Designing a nanobody against an exposed beta strand

How does a binder hold on to the edge of a beta sheet? The backbone there offers hydrogen bonds to a chain that lines up alongside it, but that chain must also suit the side chains, which at this site mix aromatic rings with charges of both signs. Our target is a pyrrolo-quinoline quinone repeat domain-containing protein from Chloroflexota, possibly a single domain of it.

Here is the target: MSGRARRAGQTALKASDFKPSIADSIFSSPAILGTTVCVGSHDGNLYAVDSNTGQELSRFATRGEIKSSPTIAGETVVIGSFDRGVYGLNVNAGLEQWQFRTRNDVFSSPIIADGVVYIGSDDGHVYALK

And here is the starting nanobody: QVQLQESGGGLVQAGGSLRLSCAVSGSIYRIDEEDWYRQAPGKQRELVASLTSGGSTNYADSVKGRFTITRDNAKNTVYLQMNSLKPEDTAVYYCHALITEGPDENFLISYWGQGTQVTVSS

A model of the two together, with the target as the first chain:
Amino acid sequence: MSGRARRAGQTALKASDFKPSIADSIFSSPAILGTTVCVGSHDGNLYAVDSNTGQELSRFATRGEIKSSPTIAGETVVIGSFDRGVYGLNVNAGLEQWQFRTRNDVFSSPIIADGVVYIGSDDGHVYALK
Amino acid sequence: QVQLQESGGGLVQAGGSLRLSCAVSGSIYRIDEEDWYRQAPGKQRELVASLTSGGSTNYADSVKGRFTITRDNAKNTVYLQMNSLKPEDTAVYYCHALITEGPDENFLISYWGQGTQVTVSS
């Protein structure tokens, strides 16, 4: 390790190793399943990162910034995007399972209860997706 | 429900061509988009080509000018014509479709095929 960032920025092992490949700001809170950490980026990607190694496991591209914090239920991660979509992805494979199209940016972070996704959109609606 | 069936993969010499097919069958309300992805060993699955229901296409930079996606609406079949193949095109190629389910036009389900192997030897 070289430099001051090690003392301030290494809250978990390999915190400095999470930076490669992420091209823009990260506003969202991460979500975790096992050792897989999911985080959205202003570059429009949802990244899956190995918490032990810091290596990128997958990325899923949307066409707008991701400021929505992901929520994981079972093996599905749900996020909103400023491309107006809500996306459900398989956490382990990073593959899209479904999307829901709203009429404006999705800044809201999802809540998942009893298999139902609740999420708001800037179109003025709160959606319950089953 | 909905089934995607790829075909046309195989072994080909560098510089050669292959045409992949993906037939979409089952209870189809409306196909919104059809895509080809590929996954090389040890790599993430990546988008290769996309085709919207409106006819817009998009291609990965690595395949522009060599690959062409087309659709036969009568057969509900999408094709990937792959020309000037290179060893780096070696991968499993997956068909993907976004399909509107029923009258809820906002909700789209992703369907994935099983994949077809393309191997380009030098």

Every structure and outcome here comes from computation, and none from a measurement at the bench. Residues are numbered sequentially along each chain, without an antibody numbering scheme.

In the starting model, the binder's CDR3 loop runs along a target strand. Binder Asn106, Leu108 and Ser110 pair backbone to backbone with target Arg101, Gln99 and Gln97, respectively, while binder Phe107 rests against target Trp98 and Phe100. From CDR1, Asp32 forms a salt bridge with target Arg101. We compare each variant with the parent sequence, meaning the best design so far, and all mutations are in the binder.

1. Due to Asn106Arg and Ser110His, both in CDR3, the predicted interaction is undermined. Arg106 keeps the backbone pairing and gains a hydrogen bond to target Tyr127, but it brings a positive charge close to target Arg103. His110 adds a hydrogen bond to target Glu96, while binder Asp32 loses its salt bridge and some packing disappears elsewhere. Repulsion and these losses plausibly outweigh the new bonds.

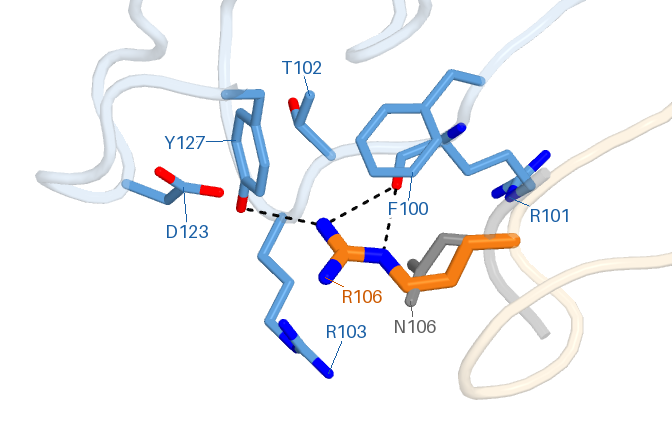
Asn106Arg, with the old side chain gray and the new one orange, among blue target residues including Phe100, Arg101, Arg103 and Tyr127. Only one of the repeated predictions is pictured each time, with dashes for its possible hydrogen bonds; the text goes by what most predictions agree on, which may be fewer bonds.

2. With Leu98Val and Asn106Ser in CDR3, the prediction against the parent sequence reads far worse. In the parent, Leu98 lies against target Gln99, and Asn106 against target Phe100. Shorter side chains may give up that packing, but the variant cannot be placed reliably on the target, so its contacts are unknown.

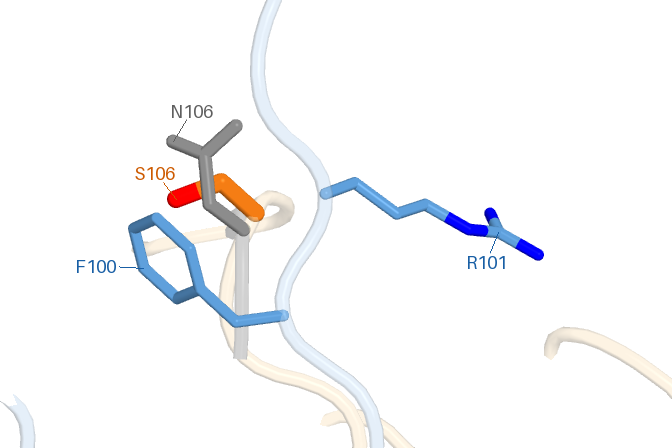
Asn106Ser, laid onto the parent's pose, beside target Phe100 and Arg101.

3. The modelled interaction between the target and the Asn106Gly, Ser110Glu variant suffers badly. Both positions pair with the target backbone in the parent, and no dependable arrangement emerges after the change. Glycine may loosen the strand, and glutamate may be repelled by nearby target Glu96.

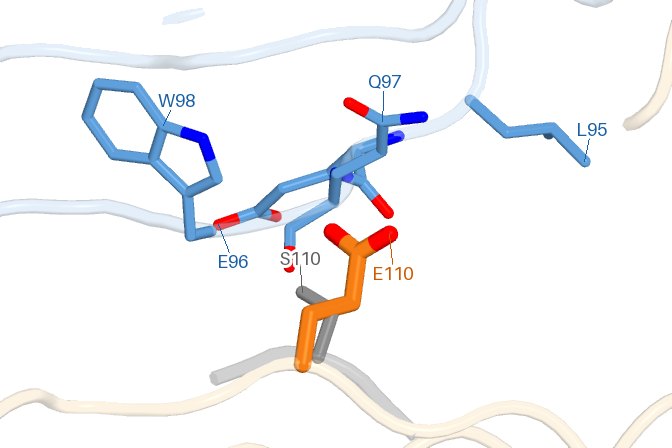
Ser110Glu, overlaid on the parent's pose, with target Leu95, Glu96, Gln97 and Trp98.

4. Swapping in His96Gly and Phe107Val, both in CDR3, is expected to leave the nanobody a much weaker binder. In the parent, His96 only grazes target Glu96, whereas Phe107 sits on target Trp98 and Phe100. Losing that aromatic packing is a reasonable suspect, although the variant's position is too uncertain to check.

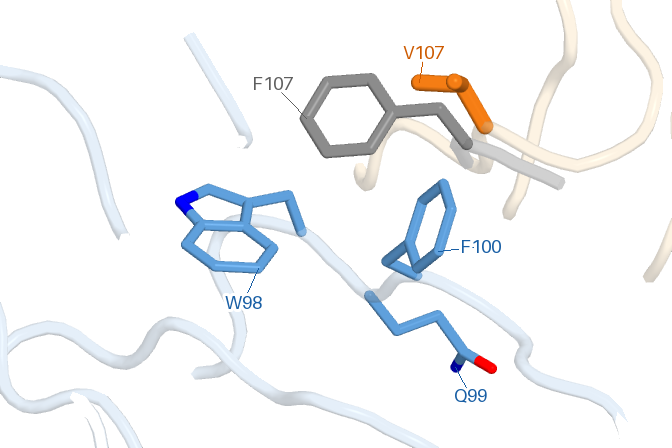
Phe107Val, laid onto the parent's pose, near target Trp98, Gln99 and Phe100.

5. The predicted affinity of the His96Arg, Asn106Trp variant, set against the parent sequence, comes out about even. Arg96 turns a glancing contact with target Glu96 into a salt bridge. Trp106 spreads across target Phe100, Arg103 and Tyr127, keeping the backbone pairing with target Arg101 but losing asparagine's additional hydrogen bond there. The added contacts bring no clear gain, and we keep the parent.

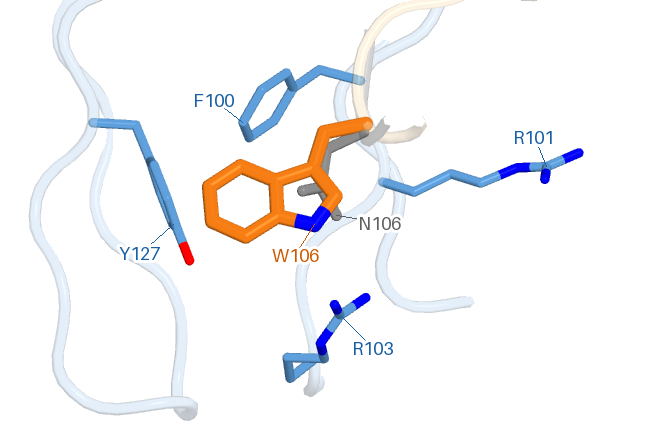
Asn106Trp with target Phe100, Arg101, Arg103 and Tyr127.

6. Due to Asn106Asp and Leu108Thr, the computed interaction is severely undermined. The parent's Leu108 sits in the middle of the paired stretch, covering target Gln99 and Arg101, with Asn106 alongside on target Phe100. Threonine is shorter and more polar and may cover that surface poorly, but we have no trustworthy structure to show it.

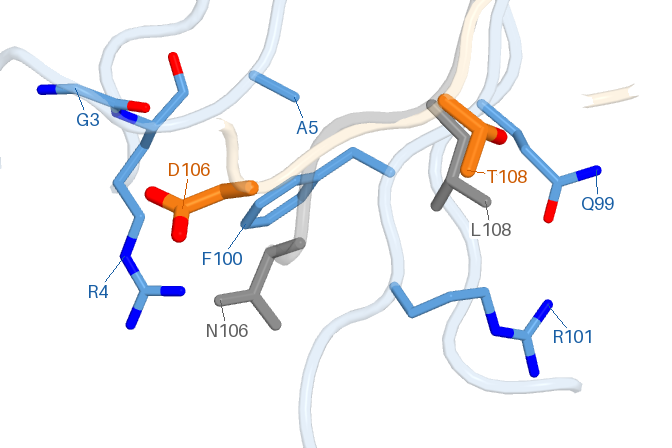
Asn106Asp and Leu108Thr, with target residues including Gln99, Phe100 and Arg101.

7. For Asp32Tyr in CDR1 and Leu98Asn in CDR3, the prediction is roughly equivalent to that for the parent sequence. Tyr32 gives up the salt bridge and merely brushes target Arg101. Asn98 trades packing for hydrogen bonds to target Glu96 and Gln99, and binder Glu33 finds a salt bridge with target Arg63. Gains and losses seem to cancel, and neither mutation is kept.

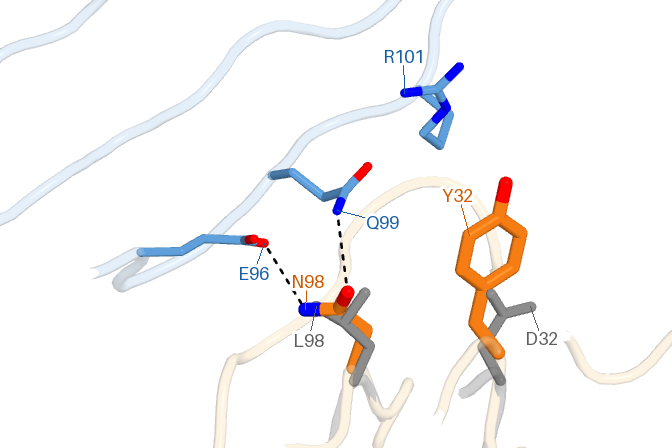
Leu98Asn and Asp32Tyr with target Glu96, Gln99 and Arg101.

8. The predicted interaction between the target and the Asn106Ile, Ile109Tyr variant suffers greatly. In the parent's CDR3, Asn106 hydrogen bonds to the backbone of target Arg101, and Ile109 lightly touches target Gln97 and Trp98. The mutations remove a polar group and add a bulky ring, but without a credible model of the complex, the cause stays open.

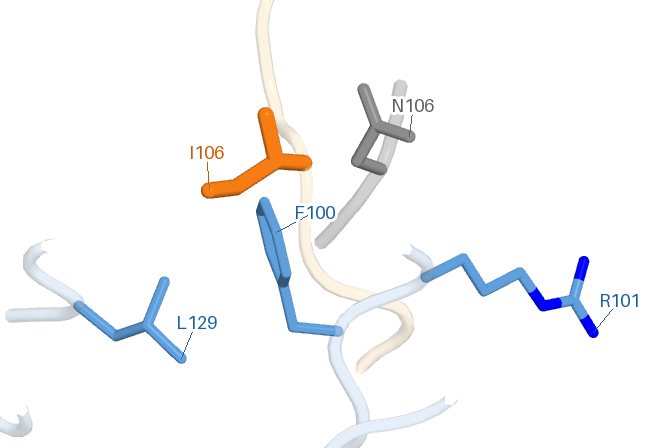
Asn106Ile, overlaid on the parent's pose, with target Phe100, Arg101 and Leu129.

9. Swapping in Phe107Tyr and Ser110Asn is predicted to make a far weaker binder. Tyrosine adds a hydroxyl to the ring that meets target Trp98 and Phe100, and asparagine adds bulk beside target Glu96 and Gln97. Either could disturb the fit, though the variant has no reliable placement to inspect.

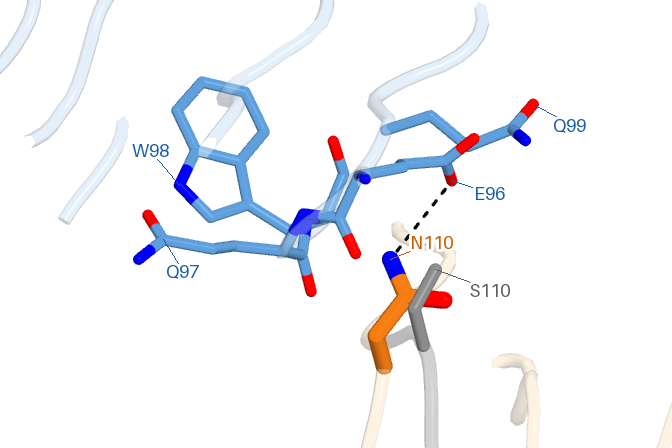
Ser110Asn with target Glu96, Gln97, Trp98 and Gln99.

10. The computed affinity of the Ile109Asp, Ser110Ala variant comes out about level with the parent sequence, which stays in place. Asp109, like isoleucine, hardly reaches target Gln97 and Trp98. Ala110 preserves serine's packing and backbone pairing, suggesting that the hydroxyl is dispensable. Elsewhere, binder Glu33 gains a salt bridge with target Arg101, and binder His96 a hydrogen bond to target Glu96.

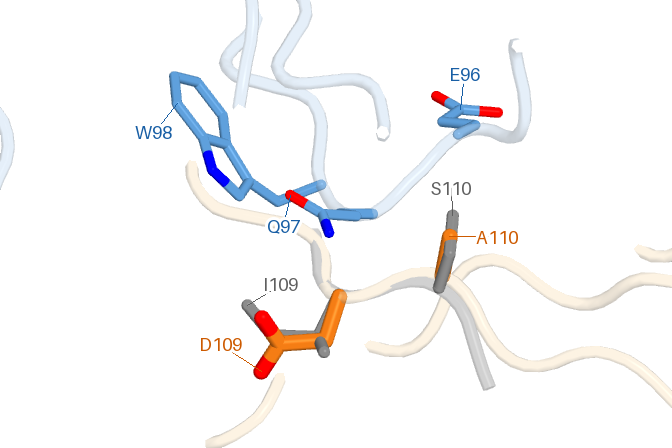
Ser110Ala and Ile109Asp beside target Glu96, Gln97 and Trp98.

11. Due to Leu98Phe and Ser110Asn, the modelled interaction is greatly weakened. Both mutations enlarge side chains that already touch the target, Leu98 at target Gln99 and Ser110 at target Glu96 and Gln97. Crowding is possible, but no convincing complex forms to show it. Asparagine at 110 also appears in variant 9, which makes it a suspect without isolating it.

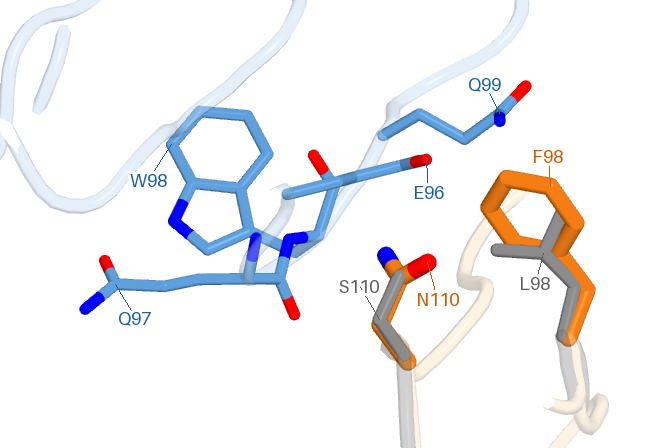
Ser110Asn and Leu98Phe, laid onto the parent's pose, along target Glu96 to Gln99.

12. With Asp104Ser and Phe107Tyr in CDR3, the prediction against the parent sequence reads worse. Ser104 loses a faint contact with target Phe100, while Tyr107 still lies on target Trp98 and Phe100. These contacts do not explain the drop, although a hydroxyl may be costly in such nonpolar surroundings.

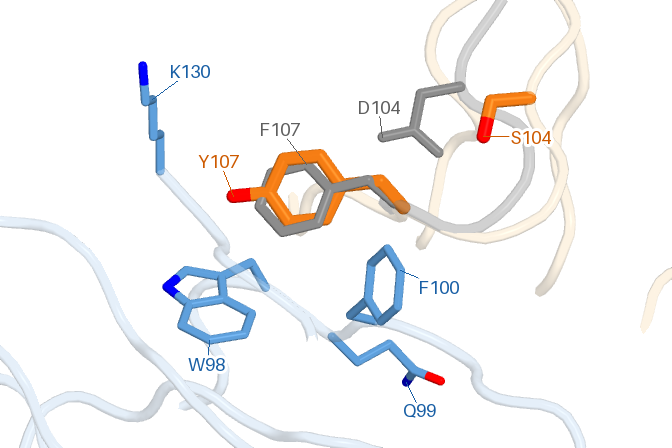
Phe107Tyr and Asp104Ser with target Trp98, Gln99, Phe100 and Lys130.

13. The predicted interaction between the target and the Glu101Lys, Ser110Ala variant benefits. Binder Glu101, in CDR3, has no lasting target contact, whereas lysine there hydrogen bonds to the backbone of target Lys130. Ala110 keeps serine's contacts, binder His96 gains a hydrogen bond to target Glu96, and binder Asn106 loses its additional bond to target Arg101. Since alanine comes with no gain in variant 10, lysine is the likelier contributor, though it is not tested alone. Both mutations enter the parent sequence.

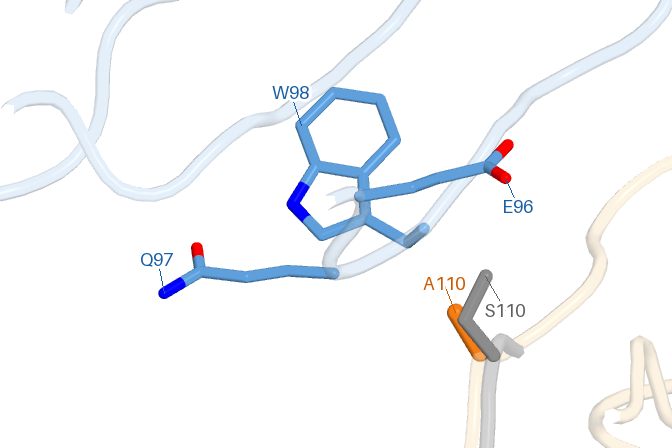
Ser110Ala with target Glu96, Gln97 and Trp98.

14. Swapping in Leu98Asn and Phe107Val is expected to leave a much weaker binder. In this parent, Phe107 touches target Trp98, Gln99, Phe100 and Leu129, and valine retains only Phe100. Asn98 replaces leucine's light contacts with a hydrogen bond to target Glu96, while binder Lys101 loses its bond to target Lys130. The shrunken hydrophobic contact is the most plausible cause.

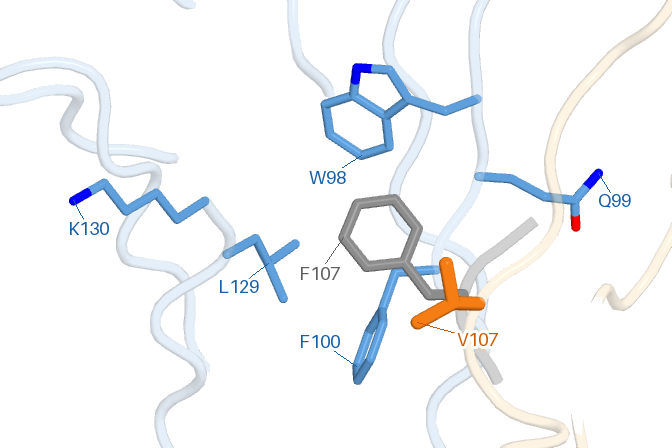
Phe107Val with target Trp98, Gln99, Phe100, Leu129 and Lys130.

15. The predicted affinity of the Asn58Asp, His96Lys variant, set against the parent sequence, comes out ahead. Position 58, in CDR2, makes no steady contact before or after. Lys96 replaces histidine's hydrogen bond with a salt bridge to target Glu96 and also lies against that residue. This pairing probably helps, but arginine makes the bridge in variant 5 without a net gain, so packing or the accompanying mutations may matter too. We carry both mutations forward.

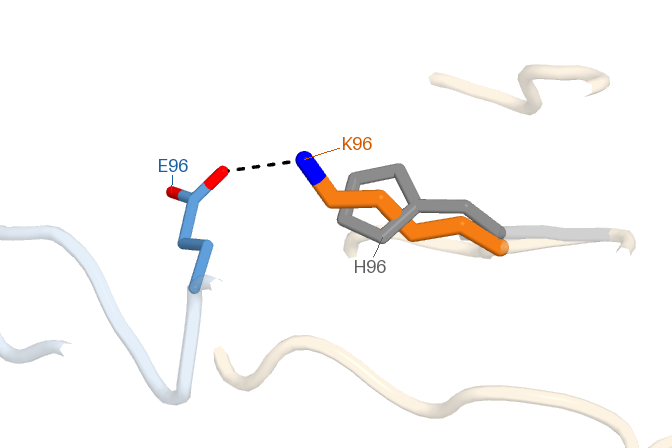
His96Lys beside target Glu96.

16. With Asp104Val and Asn106Asp, the computed interaction is essentially undisturbed. Val104 loses a marginal contact with target Phe100. Asp106 keeps the backbone pairing and adds a salt bridge with target Arg103. That tolerance suggests Leu108Thr is the greater liability in variant 6, although the parents differ. Neither mutation is kept.

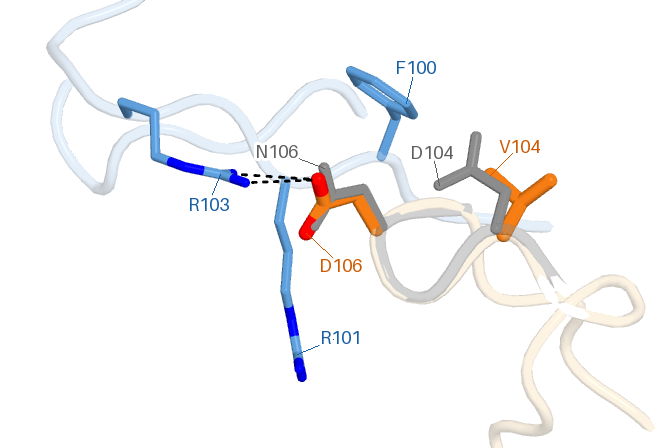
Asn106Asp and Asp104Val with target Phe100, Arg101 and Arg103.

The best design overall is variant 15, carrying Asn58Asp, His96Lys, Glu101Lys and Ser110Ala. It is predicted to be far better than the start, with moderate confidence in the modelled interface.

Here is its sequence: QVQLQESGGGLVQAGGSLRLSCAVSGSIYRIDEEDWYRQAPGKQRELVASLTSGGSTDYADSVKGRFTITRDNAKNTVYLQMNSLKPEDTAVYYCKALITKGPDENFLIAYWGQGTQVTVSS

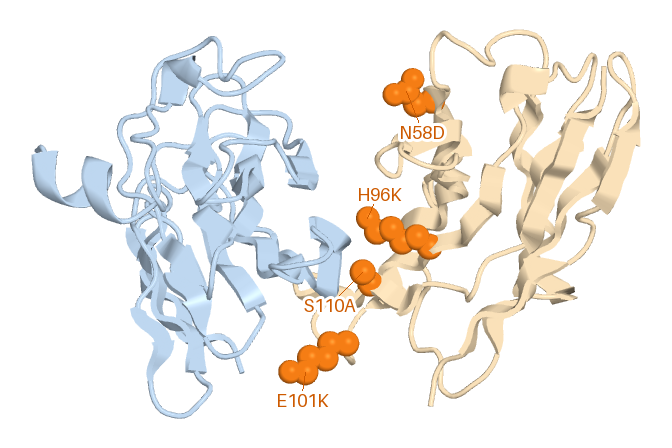
The whole final complex, with the target pale blue, the binder pale orange and the side chains that differ from the start as orange spheres.

So what does this target want? The predictions favor a CDR3 strand whose positions 106, 108 and 110 pair with the backbone of target Arg101, Gln99 and Gln97. Along it, they favor phenylalanine at 107 against target Trp98, Phe100 and Leu129, leucine at 108, and a small alanine or serine at 110. Position 106 accommodates asparagine, aspartate or tryptophan.

Around that strand, the predictions favor lysine at binder 96, facing target Glu96, and at binder 101, reaching the backbone of target Lys130. The binder's framework supports the interface, with Gln44 on target Glu56 and Ser58, and Arg45 and Trp112 on target Leu95. The salt bridge from binder Asp32 persists but appears replaceable.

Because the mutations come in pairs, what to avoid is an inference. The predictions argue against valine or tyrosine at binder 107, threonine at 108, larger residues at 110, and a positive charge at 106 beside target Arg103. Glycine, serine and isoleucine at 106 are also suspect, since each appears only in a variant predicted to bind far more weakly.